The target was a CheW-like protein from Eubacteriales.

Target sequence: MKVQERLDSPHQEDEEIKKRYLTFWIEHQLFGMPIAQVVQIVGIQEITELPDQPDYAKGVISLRGQIIPVIDVRLRFGKREAEYTDRTCIIITRVSGRDFGLIVDEVDEVTDILPERISPPPQMKKETVETYLTGIARLGAAEDQKDKIVLLVHPGRILGEEEAEALAEPAKE

Starting nanobody, numbered sequentially along the chain: QLQLVESGGGLVQAGGSMRLSCAASRNIIIYEQGWHRQAPGKQRELVAKIEGTDTYYADSVKGRFTISRDNTKNTVYLQMNSLKVEDTAVYYCAAGYAGSPFIYWGQGTQVTVSS

The two are predicted to dock like this:
């Protein structure tokens, strides 16, 4: 079953789903992406490498008979590769009608983020993680904790539209 | 981190019923959940698993046990009917990513079925 189907009835609550985010870790930073674009979350599994691909395009996985390309998000952001652990997972996301896997260090939780808590991303240099940001969210901490900062991204911006189309082209032959 | 706490165990007569609950510390919509049990001197075994709307049961409990979940309460249940003495075990709640071994485990709750 897909994550979207688990979010309870999708009827009159589509607006609440659009405000919900899946948070996840890359190194020491917490990121968030809209839950509406999450298809499924699976554990790390064997990846079949493809020739002549960028380092971050780790290859493909087979999921229920479907071949899905996977991107290492740490490498996509220009960070060092790290060994995968049992907490490493692949977030299956849908962009432009096609599924991609995003390898992340660990998922955190699903949470609501009010638009008032989202600031626009700062002015960015090219080819940094800031290029992929859609916003920065402040999640209020309970008690005496400081605010939790979540870097918001959209899966389409991680891949780039042309790269996503090239990597995700299904074998329609 | 996800924490799981089982409750509802105890002593029950053979033929009786019991419901186990597993409360999660965070929403459970991104995980798959299951129940395992371990009888004395035996290996831990999967009893029931829920993946979305799909459910799976060990042959020894089919027709007698039902796994369900309430996402609004972040709780997974195991309804156990027509209990047998061989159902006596410590029952563990577990969660993990789809297609992978479970990685979060509860402390367990004892179920004892007397004749």
């Amino acid at each position: 079953m897909k994550v979207q189907e688990r979010l309870d009835s999708p009827h009159q609550e589509d607006e609440e789903i659009k405000k919900r985010y899946l948070t996840f870790w890359i190194e020491h930073q917490l990121f968030g992406m809209p839950i509406a674009q999450v298809v499924q979350i699976v554990g790390i599994q064997e990846i079949t490498e493809l020739p002549d691909q960028p380092d971050y395009a780790k290859g493909v996985i087979s999921l229920r008979g479907q071949i899905i390309p996977v991107i290492d998000v740490r490498l996509r952001f220009g960070k060092r590769e790290a060994e995968y652990t049992d907490r490493t997972c692949i977030i299956i996301t849908r962009v432009s009608g096609r599924d991609f896997g995003l390898i992340v260090d660990e998922v955190d939780e699903v949470t609501d983020i009010l638009p008032e808590r989202i600031s626009p991303p700062p002015q960015m240099k090219k080819e940094t993680v800031e290029t992929y940001l859609t916003g920065i969210a402040r999640l209020g901490a309970a008690e005496d904790q400081k605010d939790k900062i979540v870097l918001l991204v959209h899966p389409g911006r991680i891949l780039g539209e042309e790269e996503a189309e090239a990597l995700a082209e299904p074998a329609k032959e | 981190q996800l924490q799981l706490v089982e409750s509802g165990g105890g002593l029950v007569q053979a033929g009786g019923s019991m419901r186990l609950s597993c409360a999660a510390s965070r929403n459970i919509i991104i995980y798959e959940q299951g129940w395992h049990r371990q009888a004395p001197g035996k290996q831990r075994e999967l009893v029931a698993k829920i993946e979305g709307t799909d459910t799976y049961y060990a042959d020894s409990v089919k027709g007698r046990f039902t796994i369900s979940r309430d996402n609004t309460k972040n709780t997974v249940y195991l309804q156990m009917n027509s209990l047998k003495v061989e159902d006596t075990a410590v029952y563990y709640c577990a969660a993990g990513y789809a297609g992978s071994p479970f990685i979060y485990w509860g402390q367990g709750t004892q179920v004892t079925v007397s004749s």

All structures and shifts in binding were computed, and none was checked by experiment.

The first variant combined Y97F and A98E in CDR3 and came out ahead in the prediction. Binder Y97 had rested against target I41, V42, G43, R87, C89 and V107, hydrogen bonding to the R87 backbone. F97 lost that bond but kept the four nonpolar partners. Where binder A98 had only grazed the surface, E98 formed a salt bridge with target R64, a hydrogen bond to Q40 and a backbone hydrogen bond with G43. These additions may have outweighed the loss, though neither change was isolated. This became the parent sequence.

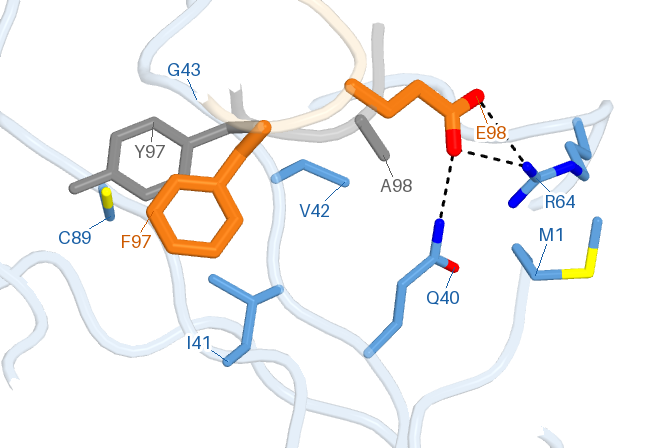
Y97F and A98E near target Q40, I41 and R64, with old side chains gray, new ones orange and target residues blue. Only one of the repeated predictions is pictured each time, with dashes for its possible hydrogen bonds; the text follows the consensus of the predictions, so the two can differ.

Pairing G52D in CDR2 with F97Y gave weaker predicted binding. In the parent, binder G52 had brushed target R6 and F97 had covered the nonpolar patch around target I41. The variant could not be placed reliably, leaving the responsible change unclear, and it was dropped.

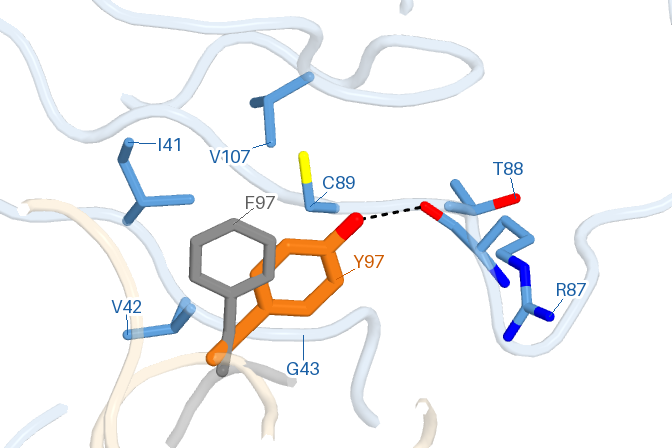
F97Y beside target I41, R87, C89 and V107.

S100L, in CDR3, fell far behind in the prediction. Binder S100 had sat against target G43, and no dependable complex emerged with leucine. The larger side chain may not have fitted so close to the target backbone, and serine stayed.

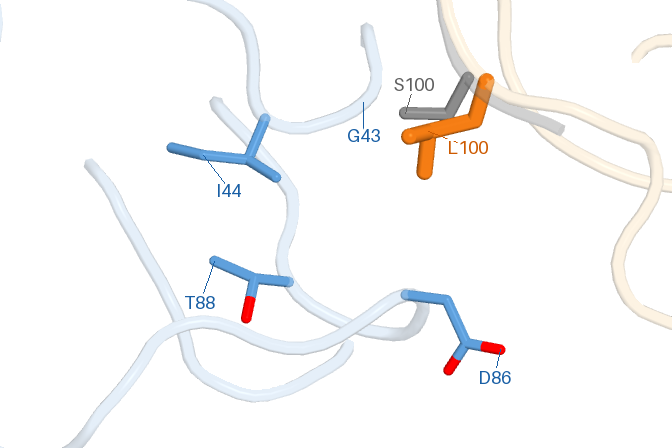
S100L with target G43, I44, D86 and T88.

The CDR1 changes I30V and Y31V were together predicted to bind far more weakly. Binder I30 had contacted target I41 and V110, while Y31 had hydrogen bonded to the backbone of target D108. Valine would shorten the first side chain and remove the hydroxyl of the second, but the binding geometry was too uncertain to confirm either cost. Neither was kept.

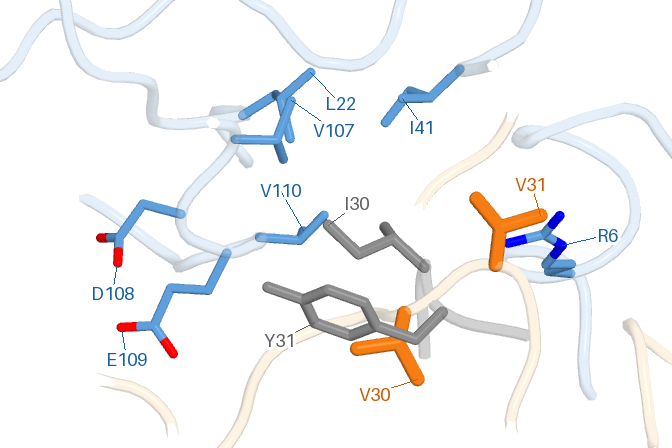
I30V and Y31V laid onto the parent's pose, near target I41, D108 and V110.

A variant carrying Y31W, E51D, F97V and F102H was predicted to bind more tightly. Binder W31 traded the bond to target D108 for packing against V107. In CDR2, D51 kept the salt bridge to target R6 and added one to K2. Binder V97 held target I41 and V42 but no longer reached C89 or V107. In CDR3, H102 settled against target D86 and R87, where F102 had made no lasting contact. Nearby, binder S100 and P101 engaged target D86, while binder I103 and Y104 left R87. No single change could be credited, and all four entered the parent sequence.

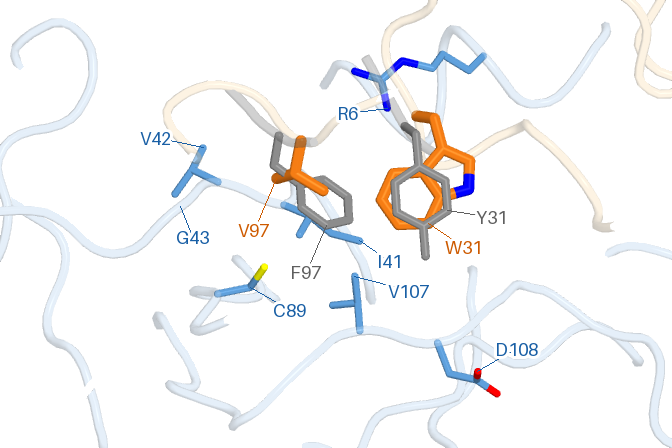
F97V and Y31W among target I41, V42, V107 and D108.

With I29F, W31Y, H102L and Y104I, the design came out far behind in the prediction. Binder I29 had nestled against target R6, L7 and V110, W31 against V107, and H102 against D86 and R87, while binder Y104 was peripheral. No reliable arrangement was found for the variant. Crowding at position 29 or a nonpolar leucine beside charged residues were possible causes, and the parent stood.

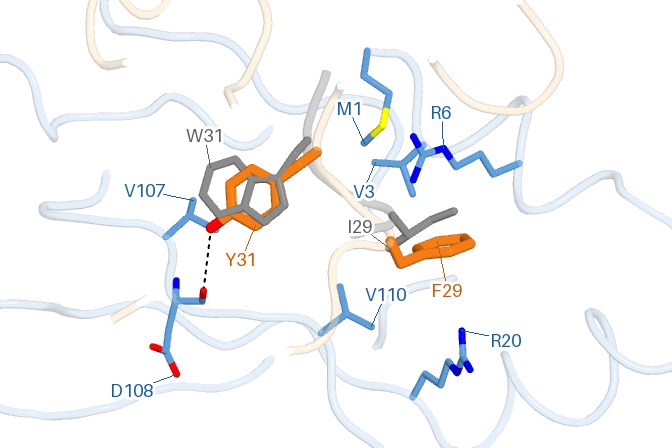
I29F and W31Y near target R6, V107 and V110.

W31E alone weakened predicted binding sharply and was rejected. The binder's tryptophan had leaned on target V107, whereas the glutamate variant had no well-defined placement. A carboxylate would plausibly be a poor partner for that valine and be repelled by neighboring target D108.

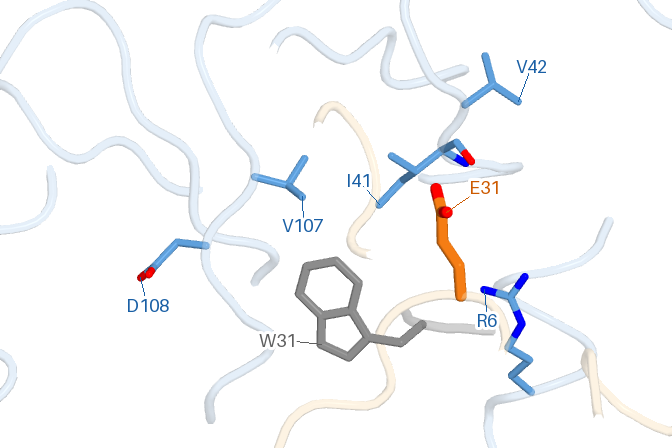
W31E superimposed on the parent's pose, beside target R6, V107 and D108.

The prediction put I30D far behind the parent sequence. Binder I30 had packed among target L22, I41 and V107, with a backbone hydrogen bond to R6. Aspartate yielded no trustworthy complex, probably because burying a charge among nonpolar side chains is costly. Isoleucine was retained.

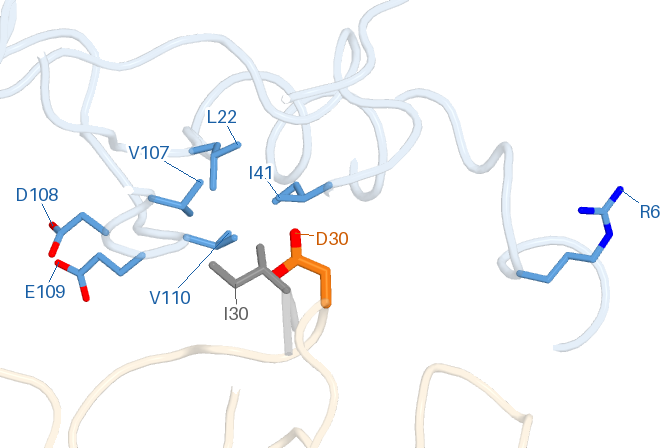
I30D facing target L22, I41 and V107.

Combining I30M, W31V, E32Q and G99H led to much weaker predicted binding. Binder I30 and W31 had supplied nonpolar contacts around target V107, while E32 had only skimmed target K2 and R6, and G99 had skimmed G43 and I44. Without a credible bound structure, lost CDR1 packing could not be separated from added CDR3 bulk. The set was discarded.

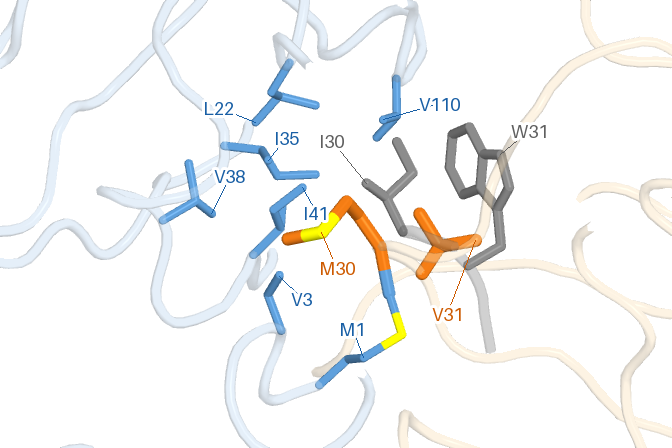
I30M and W31V with target L22, I35, I41 and V110.

N27I in CDR1 with P101Y in CDR3 also trailed far behind in the prediction. Binder N27 had touched target V110, and P101 had touched target D86. The variant's position on the target was unresolved. Replacing asparagine or the rigid proline might have altered a loop's shape, and both were left as before.

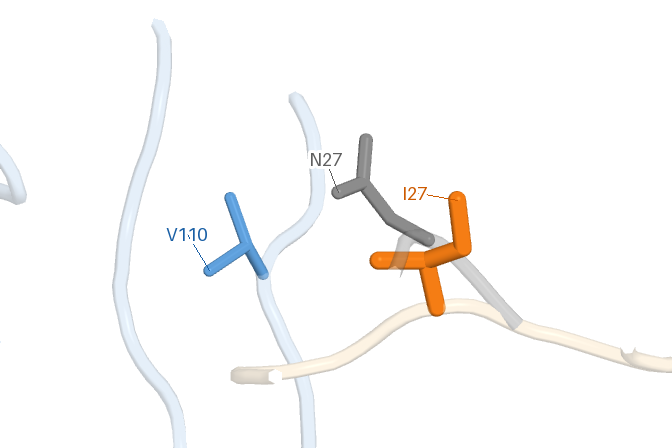
N27I laid onto the parent's pose next to target V110.

V97F came out ahead in the prediction. Binder V97 had reached only target I41 and V42, and the ring extended that contact to C89 and V107. Binder I30 shifted from target V107 to V110, and W31 also left V107. This single change suggested that fuller coverage of the patch helped, and that the earlier variant containing F97V had advanced despite it. F97 rejoined the parent sequence.

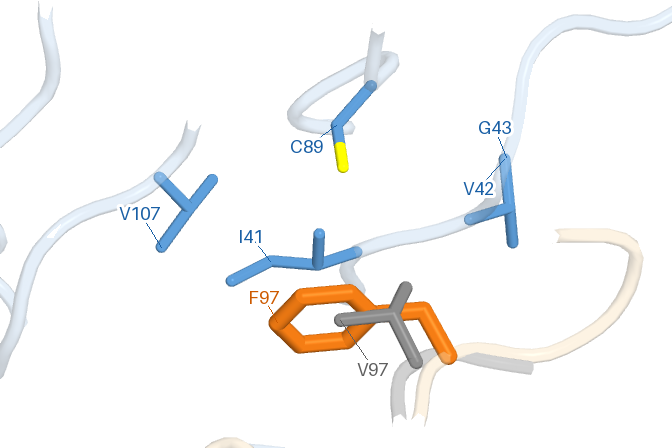
V97F against target I41, V42, C89 and V107.

Tighter binding was predicted for W31Y, which was carried forward. Both rings made only glancing contact with target R6 and D108, so the local contacts did not explain the gain. Elsewhere, binder E98 acquired a salt bridge with target K2, possibly an indirect benefit of the smaller ring.

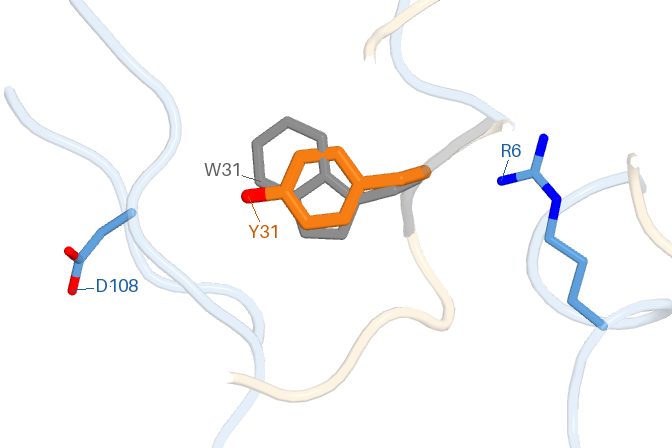
W31Y beside target R6 and D108.

P101K finished about level with the parent in the prediction. Binder P101 had rested on target D86, which lysine scarcely reached, forming no salt bridge despite the opposite charges. Proline therefore seemed dispensable, although the parent kept it.

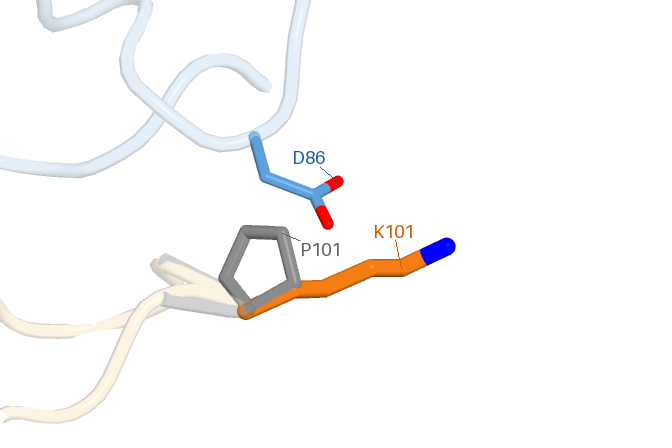
P101K next to target D86.

The variant with I30F, F97Y, G99N and H102Y was predicted to bind far more weakly and was set aside. Binder F30 added contacts with target V107 and E109, and Y97 bonded to the R87 backbone. However, binder Y102 lost histidine's hold on target D86 and R87, N99 found no steady partner, and P101 left D86. The backbone hydrogen bonds from binder I29 to target R6 and from binder E98 to target G43 also disappeared. Extra aromatic packing apparently did not make up for these losses.

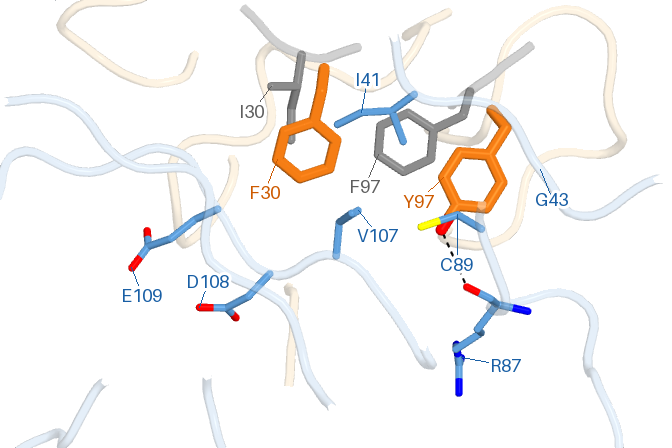
F97Y and I30F among target I41, R87, V107 and E109.

Y31R landed far behind in the prediction and was not adopted. Binder Y31 had lain loosely by target R6 and D108, and arginine gave no convincing bound arrangement. Such light contact did not explain so large a drop. Since glutamate had also fared badly here, the position may favor a neutral aromatic ring over either charge.

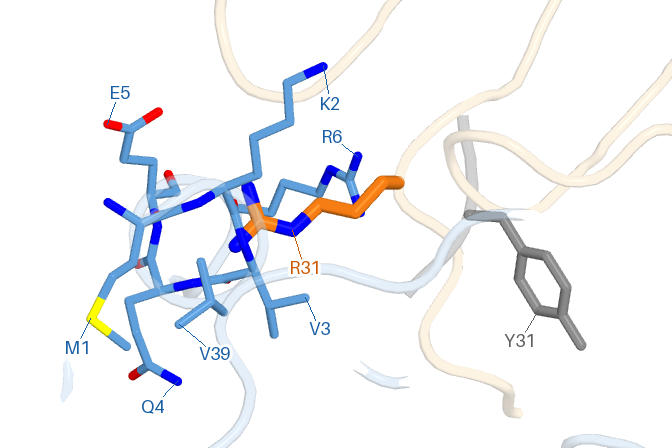
Y31R superimposed on the parent's pose, near target K2, E5 and R6.

The best design was the parent sequence established by W31Y. It differed from the start by E51D, Y97F, A98E and F102H, had a confidently modelled interface, and was predicted to bind far more tightly.

Final sequence: QLQLVESGGGLVQAGGSMRLSCAASRNIIIYEQGWHRQAPGKQRELVAKIDGTDTYYADSVKGRFTISRDNTKNTVYLQMNSLKVEDTAVYYCAAGFEGSPHIYWGQGTQVTVSS

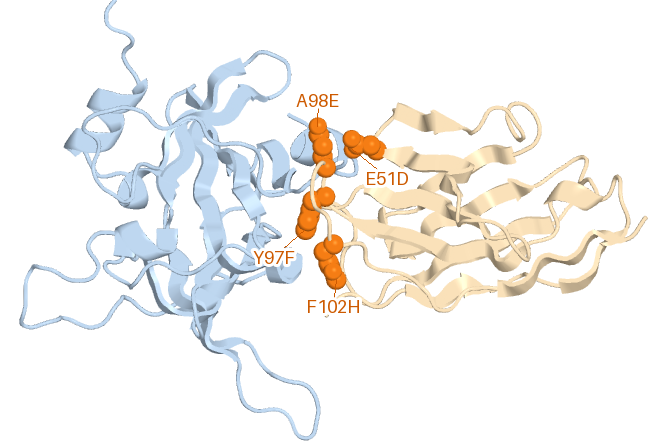
The whole final complex, with the target pale blue, the binder pale orange and side chains differing from the start as orange spheres.

For this target, the predictions favored a nonpolar center with polar contacts around it. Binder F97 covered target I41, V42, C89 and V107, outperforming valine, while binder I29 and I30 together covered target L7, L22, I41 and V110. Acidic binder residues suited the target's basic ones: E98 paired with K2 and R64, D51 with K2 and R6, and E32 with K2. Binder H102 met target D86 and R87, binder R26 paired with target E109, and framework N71 bonded to target R6 and D8. The individual worth of these polar contacts was not isolated.

At binder position 31, the predictions preferred tyrosine to tryptophan, and position 101 accepted proline or lysine. They disfavored aspartate at 30, either charge at 31 and leucine at 100. Larger residues at 29, 30 or 99 and tyrosine at 97 also warranted caution, although those fell behind only in combination with other changes.